# Questions of fit: a nanobody against a fungal-type protein kinase domain

The target is a fungal-type protein kinase domain-containing protein from Hypocreomycetidae; the sequence shown may be one domain of it.

Target sequence: MHSLASTRPHIISVVTTTLLQKLYRDAAQDIEYQSSTFWQVWLQRAFHEDEYMVSCESSPDDSRRRVDAVVKRYDEPNDILSAMLWIEFKHPTGNVKQVEAQALDVAGRYIRTNSLQFVYVMTTVGVSFRVWTVRAFDQLSDQLSDQLSLIPFNGGPADAARSQYIDANSPGAEALTRFVGTVKNFPPLRITPVIPSQAFP

Starting nanobody, numbered sequentially along the chain: QVQLVESGGGLVQPGGSLRLSCAASGSVAKMSLVGWYRQAPGEQRESVASMYFDGYTTYADSVKGRFTISRDNAKNTVALQMNSLKPEDTAVYYCHAILFGRGRYTHYWGQGTQVTVSS

Every structure here, and every verdict on binding, is computed rather than measured, so take each one as a prediction.

## K30I, L33N and Y52Q

The starting nanobody is our first incumbent. Put K30I and L33N into CDR1 and Y52Q into CDR2: does this variant bind the target more tightly or more loosely than the incumbent?

Far more loosely, by prediction. In the incumbent, binder Tyr52 hydrogen-bonds to and packs against the target's Gln117, while Lys30 and Leu33 only graze target Phe186 and Leu189. The variant has no placement we can trust, so its new contacts can't be read. Perhaps polar asparagine suits Leu189 less well than leucine does, but the three swaps aren't separated. The incumbent stays.

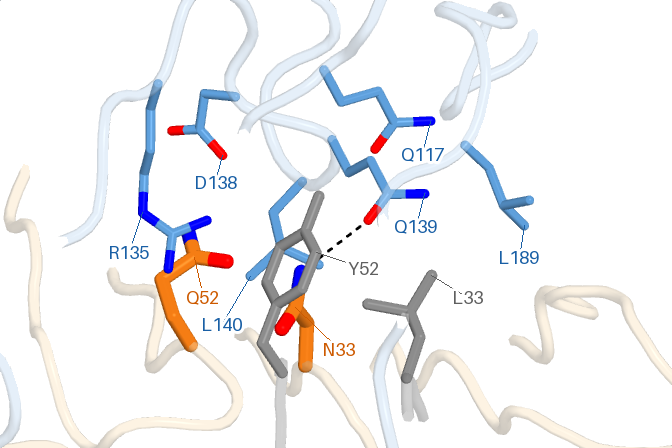
Y52Q and L33N, with the old side chains in gray, the new ones in orange and target residues including Gln117, Arg135 and Leu189 in blue. Only one of the repeated predictions is pictured each time, with dashes for its possible hydrogen bonds; the text goes by what most predictions agree on, which may be fewer bonds.

## Y52L, G103Y and Y105F

Now take Y52L in CDR2 with G103Y and Y105F in CDR3. How do these swaps, together, change binding to the target?

They are predicted to boost it, by a plain margin. Leu52 gives up the contacts with target Gln117 and packs on Phe118 instead. Gly103 has only light contact with the target; Tyr103 packs on its Glu51. Phe105 loses the hydrogen bonds that Tyr105's side chain makes to the backbone of Pro187 and Pro188, yet still packs on Pro187 and Leu189. A likely factor is that greasy leucine suits the ring of Phe118, though the credit is shared. Leu52, Tyr103 and Phe105 all carry forward in the new incumbent.

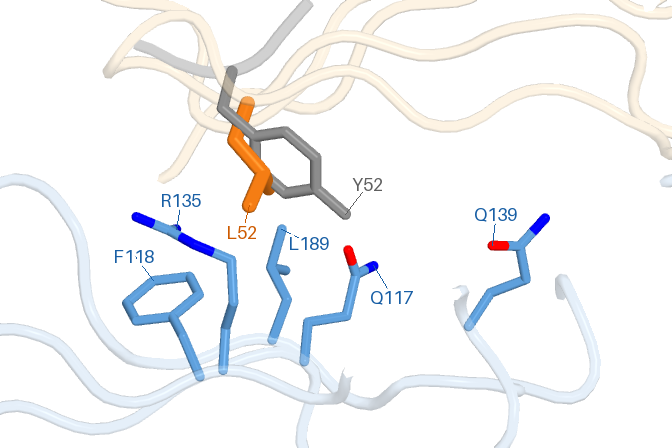
Y52L, drawn with target residues Gln117, Phe118, Arg135, Gln139 and Leu189.

## F53L

One swap alone this time, in CDR2. Could F53L give the binder a tighter hold on the target?

No, a much looser hold is expected. The incumbent's Phe53 packs among four target residues: Phe118, Tyr120, Thr182 and Phe186. With leucine there, the model finds no dependable pose. Leucine is smaller and has no aromatic ring, so it probably fills this largely aromatic site less well. With nothing else altered, the predicted loss belongs to this swap. Phe53 stays.

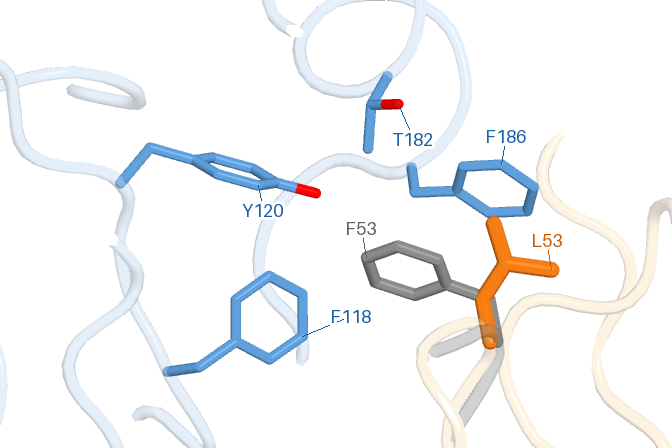
F53L laid onto the earlier design's pose, with target residues Phe118, Tyr120, Thr182 and Phe186.

## L52I, Y56H and F105H

Does the combination of L52I and Y56H in CDR2 with F105H in CDR3 do anything to binding at all?

Yes, it is predicted to weaken it severely. The incumbent's Leu52 packs on target Phe118, Tyr56 on Arg135, and Phe105 on Pro187 and Leu189. None of the replacements can be placed reliably. Histidine is more polar than phenylalanine, which may make it a poorer partner for Pro187 and Leu189, but the blame can't be divided among the three. The incumbent is unchanged.

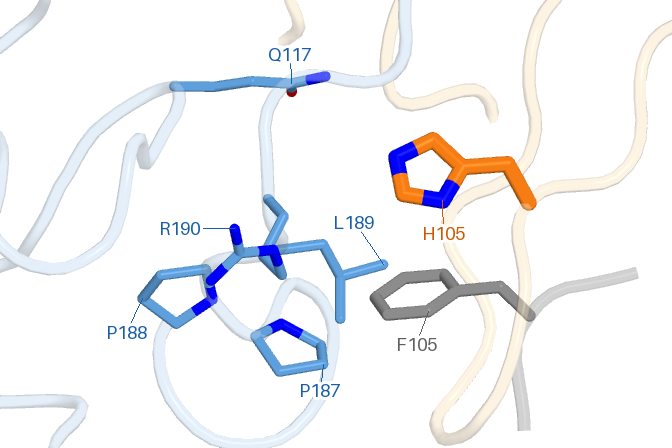
F105H, with target residues Gln117, Pro187, Pro188, Leu189 and Arg190.

## M31R, Y56Q and Y103Q

Could M31R in CDR1, Y56Q in CDR2 and Y103Q in CDR3 weaken the interaction with the target?

Yes, they likely weaken it, and by a wide margin. Tyr56 packs on target Arg135 and Tyr103 on Glu51, while Met31 merely brushes Phe186. The variant's own interface is too uncertain to describe. Glutamine has no aromatic ring, so it probably offers less packing surface at positions 56 and 103. The incumbent keeps all three of its residues.

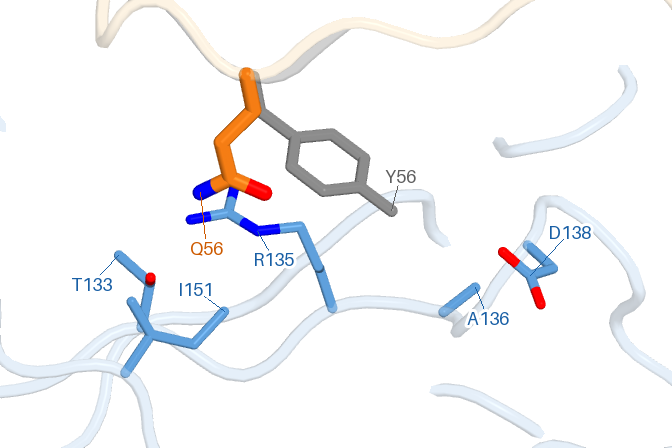
Y56Q laid onto the earlier design's pose, with target residues Thr133, Arg135, Ala136, Asp138 and Ile151.

## D54N and I98V

Both of these swaps are modest in size: D54N in CDR2, I98V in CDR3. What do they do to how well the binder recognises the target?

Recognition suffers badly, according to the model. The incumbent's Asp54 forms a salt bridge with target Arg135, and Ile98 packs on Leu189. The variant yields no convincing pose. Asparagine is close to aspartate in size but carries no charge, so the lost attraction to Arg135 is a reasonable suspect; I98V may contribute too. Neither swap is kept.

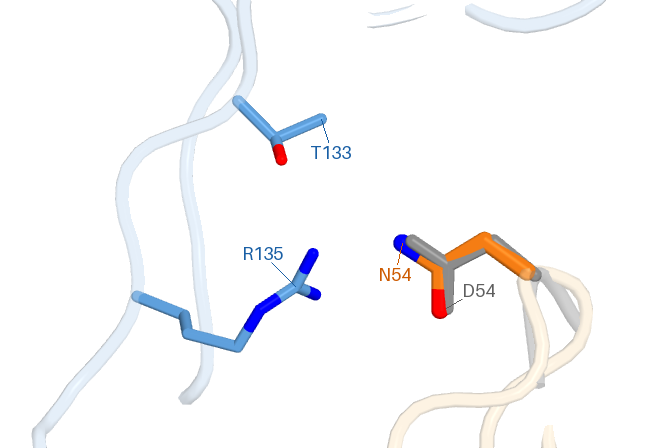
D54N laid onto the earlier design's pose, with target residues Thr133 and Arg135.

## K30R and D54K

Here K30R in CDR1 keeps a positive charge, while D54K in CDR2 turns a negative one positive. Does the variant bind more tightly or more loosely than the incumbent?

Much more loosely, the prediction says. Lys30 has only slight contact with target Phe186, but Asp54 is salt-bridged to Arg135. No settled pose emerges for the pair of swaps. Lysine and Arg135 are both positive, so repulsion plausibly replaces attraction, although K30R isn't tested apart. Asp54 and Lys30 remain.

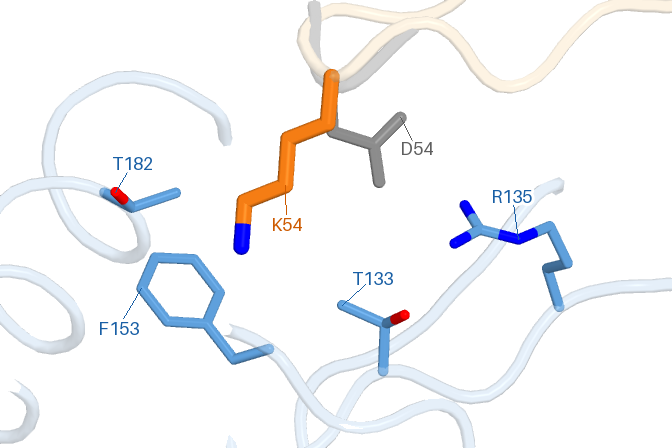
D54K laid onto the earlier design's pose, with target residues Thr133, Arg135, Phe153 and Thr182.

## D54L

Leave everything else alone and make position 54 greasy. How does D54L change binding to the target?

It is predicted to erode it: a plain loss, not a drastic one. This time there are contacts to read. Leu54 drops the salt bridge with target Arg135 and packs on Phe153. Nearby, binder Tyr56 gains a hydrogen bond to Thr133 and packing on Ile151, and the backbone of Thr57 hydrogen-bonds to Arg135. These gains apparently don't repay the lost charge pairing. Asp54 holds its place.

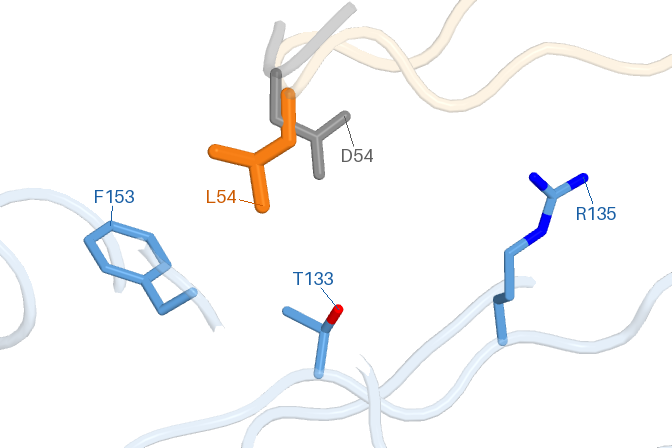
D54L, with target residues Thr133, Arg135 and Phe153.

## M31V, F100D and Y103M

Could M31V in CDR1, together with F100D and Y103M in CDR3, give the binder a tighter hold?

No, a far looser one is predicted, even though a salt bridge appears. The incumbent's Phe100 packs on target Arg73 and Pro187; Asp100 pairs with Arg73 and still packs on Pro187. Met103 loses the packing on Glu51 and just skims Arg73 and Asp75. Val31 touches Phe186 as lightly as Met31 does. Losing two aromatic side chains may outweigh the new charge pair, but the contacts don't settle it. The incumbent stands.

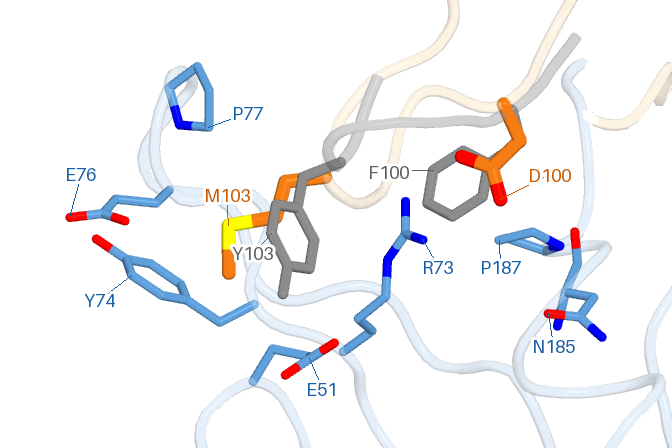
Y103M and F100D, with target residues including Glu51, Arg73, Glu76 and Pro187.

## M31K

Met31, in CDR1, has little contact with the target. Does M31K, on its own, do anything to binding at all?

Yes, it is predicted to weaken it greatly. The incumbent's Met31 makes slight contact with target Phe186, and the lysine variant has no pose worth trusting. So small a contact doesn't explain so large a loss. What we can say is that the swap adds a positive charge, which may be poorly accommodated here. Met31 stays.

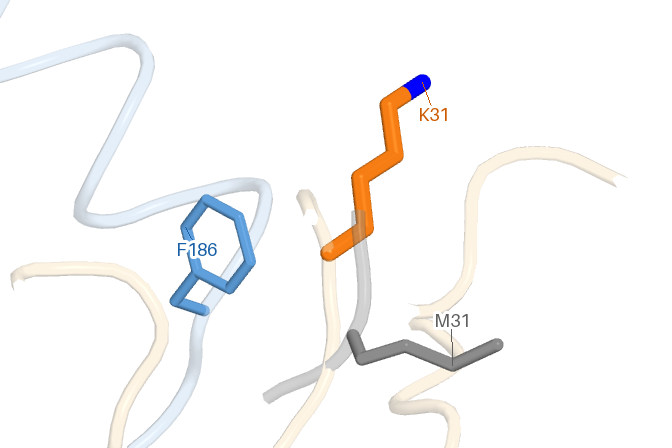
M31K laid onto the earlier design's pose, with target residue Phe186.

## D54Y

Back to position 54 in CDR2, now with a large aromatic side chain. Could D54Y weaken the interaction with the target?

Yes, it very likely does, and heavily. Asp54's salt bridge with target Arg135 is again what is at stake, and the tyrosine variant can't be docked with any assurance. Tyrosine is neutral as well as much bulkier, so it presumably can't replace the charge pairing. Only this residue changes, so the predicted loss is its own. Asp54 is retained.

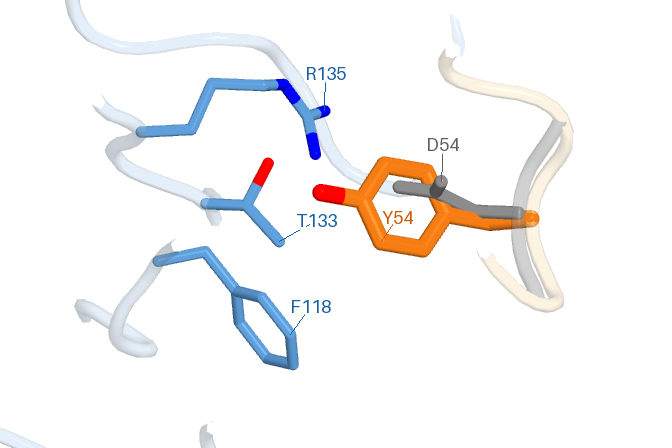
D54Y laid onto the earlier design's pose, with target residues Phe118, Thr133 and Arg135.

## L33R, F53L and F105Y

F53L returns, joined by L33R in CDR1 and F105Y in CDR3. What becomes of the binder's recognition of the target?

It suffers severely, by prediction. Leu33 now packs on target Leu189 in the incumbent, Phe53 sits against Phe118, Tyr120, Thr182 and Phe186, and Phe105 packs on Pro187 and Leu189. The variant's contacts can't be resolved. F53L is predicted to be very costly by itself, so it probably accounts for much of this; the other two can't be judged here. Nothing carries forward.

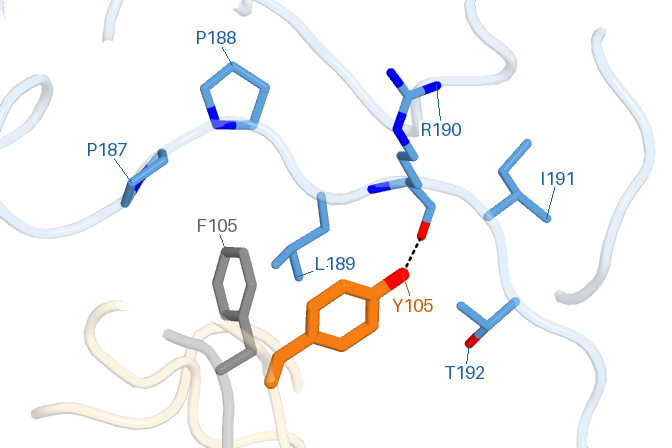
F105Y, with target residues Pro187, Pro188, Leu189, Arg190, Ile191 and Thr192.

## L52S, F53Y and F105L

Try L52S and F53Y in CDR2 with F105L in CDR3. Is the variant's grip tighter or looser than the incumbent's?

Far looser, the model expects. All three positions pack on the target: Leu52 on Phe118, Phe53 on the Phe118, Tyr120, Thr182 and Phe186 group, Phe105 on Pro187 and Leu189. No replacement has a reliable position. Serine is small and polar, so it likely gives Phe118 little to pack against, though the swaps aren't disentangled. The incumbent continues.

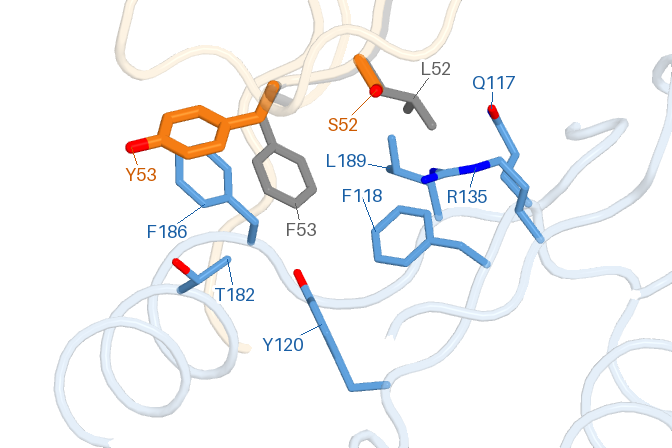
F53Y and L52S laid onto the earlier design's pose, with target residues including Phe118, Tyr120, Thr182 and Phe186.

## A29L, L33T and F105M

How do A29L and L33T in CDR1, along with F105M in CDR3, change binding?

They are predicted to erode it profoundly. Ala29 hardly meets target Phe186, whereas Leu33 packs on Leu189 and Phe105 on both Pro187 and Leu189. The model offers no firm interface for the variant. Threonine is smaller and more polar than leucine, so it may cover Leu189 less well; the other swaps could matter equally. All three are dropped.

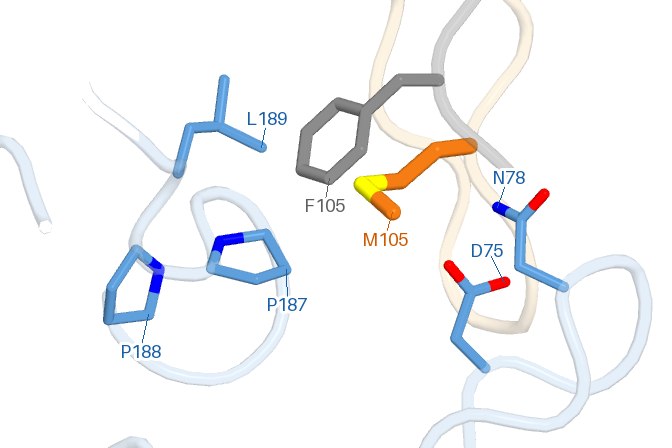
F105M, with target residues Asp75, Asn78, Pro187, Pro188 and Leu189.

## L52Y, D54W and F100W

Three aromatic side chains go in together: L52Y and D54W in CDR2, F100W in CDR3. Could they tighten the binder's hold?

No, the hold is predicted to be much looser. The incumbent has Leu52 on target Phe118, Asp54 paired with Arg135, and Phe100 on Arg73 and Pro187. The variant's pose is too doubtful to interpret. Tryptophan at 54 removes the negative charge, a likely cost, while the effects of the other two remain hidden. The incumbent survives.

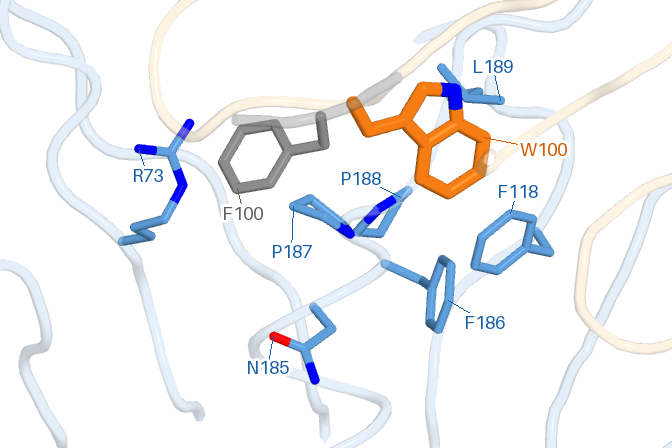
F100W laid onto the earlier design's pose, with target residues including Arg73, Phe186, Pro187 and Leu189.

## L52E, Y56F and T58S

All three swaps now fall in CDR2: L52E, Y56F and T58S. Do they do anything to binding?

Yes, they are predicted to weaken it drastically, despite a list of new contacts. Glu52 forms a salt bridge with target Arg135, Phe56 packs on Arg135, Phe137 and Gln139, and Ser58 hydrogen-bonds to Asp142. Binder His107 also packs on Val194. On the other side, Leu52's packing on Phe118 goes, as does Tyr103's on Glu51. Those losses may matter, but the contacts alone don't explain the size of the fall. The incumbent remains.

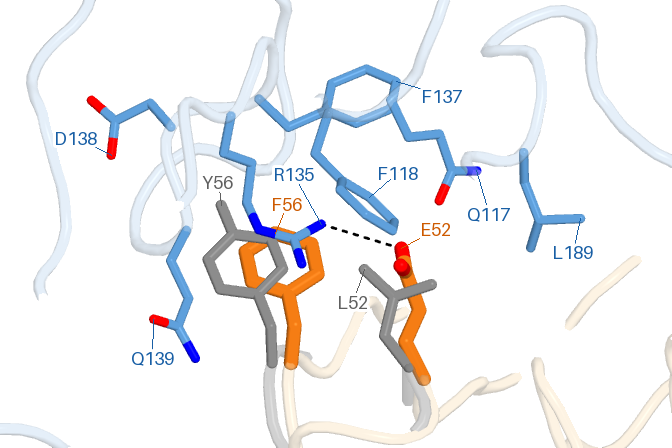
L52E and Y56F, with target residues including Phe118, Arg135, Phe137 and Gln139.

## F100Y

A single swap in CDR3 keeps the ring and adds a hydroxyl. Could F100Y weaken the interaction?

Unlikely; it is predicted to strengthen it plainly. Tyr100 keeps Phe100's packing on target Arg73 and Pro187 and adds a hydrogen bond to Glu51. Its neighbors gain as well: Tyr103 packs on Tyr74 and makes a backbone-to-backbone hydrogen bond with Glu76, and Arg104 forms a salt bridge with Glu76. The added hydroxyl probably helps by giving Glu51 a polar partner. Tyr100 joins the new incumbent.

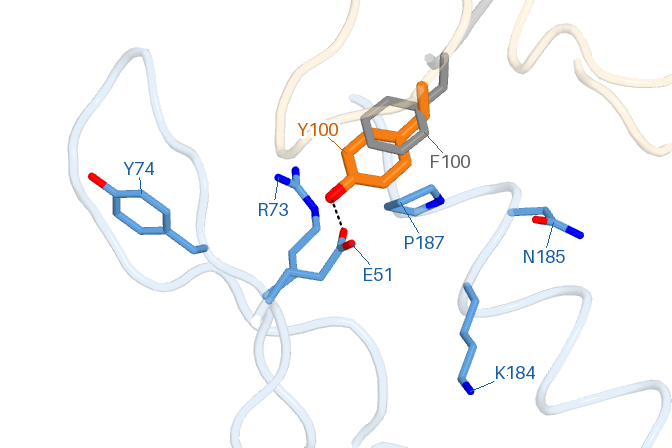
F100Y, with target residues Glu51, Arg73, Tyr74, Lys184, Asn185 and Pro187.

## T58L and G101R

Finally, T58L in CDR2 and G101R in CDR3, two positions with no steady contact in the incumbent. How well does this variant recognise the target?

Recognition plainly improves, by prediction. Leu58 now packs on target Phe137 and Asp142. Arg101 itself finds no steady contact, but its neighbor Arg102 now packs on Glu51. Leucine's larger greasy surface probably suits Phe137, though no variant separates the two swaps. Both are kept.

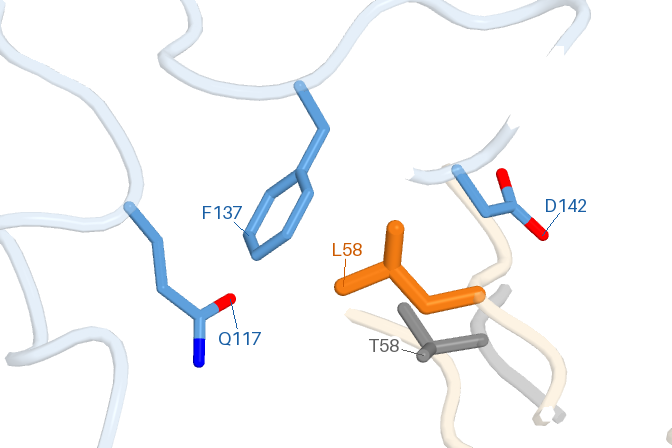
T58L, with target residues Gln117, Phe137 and Asp142.

## The design that results

The last incumbent is the overall best, carrying Y52L, T58L, F100Y, G101R, G103Y and Y105F. It is predicted to bind far better than the starting nanobody, with a confidently modelled interface.

Final nanobody: QVQLVESGGGLVQPGGSLRLSCAASGSVAKMSLVGWYRQAPGEQRESVASMLFDGYTLYADSVKGRFTISRDNAKNTVALQMNSLKPEDTAVYYCHAILYRRYRFTHYWGQGTQVTVSS

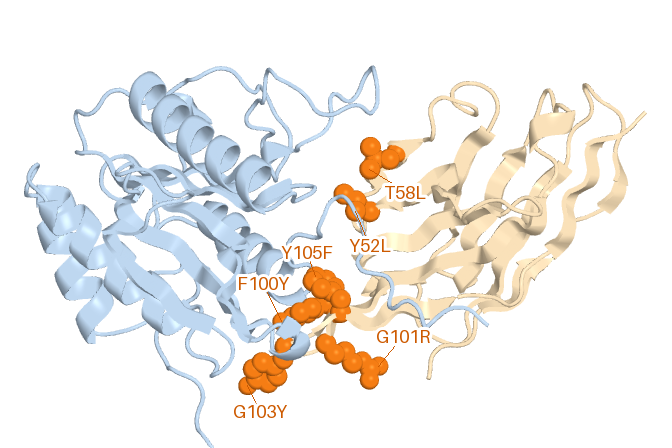
The whole final complex, with the target in pale blue, the binder in pale orange and the side chains that differ from the start as orange spheres.

## What this target wants from a binder

In CDR2, the predictions favor phenylalanine at 53, against target Phe118, Thr182 and Phe186; leucine alone is predicted to be very costly there. They favor aspartate at 54, facing Arg135: leucine and tyrosine each lose ground alone, and every other replacement tried there loses in company. Leucine at 52, tyrosine at 56 and leucine at 58 look favorable beside Phe118, Arg135 and Phe137, but those swaps are tested only in combinations.

In CDR3, tyrosine at 100 has the clearest support, pairing a ring with a polar group near Glu51. Tyr103 and Arg104 both engage Glu76, while Phe105 packs on Pro187 and Leu189. Leu33 and Ile98 also cover Leu189, and every replacement tried at either fares badly, always alongside other swaps.

What should a designer avoid? The predictions speak against removing the negative charge at 54, shrinking Phe53, or placing lysine at 31. They also counsel caution about counting contacts: a new salt bridge appears in two variants that are nonetheless predicted to bind far worse.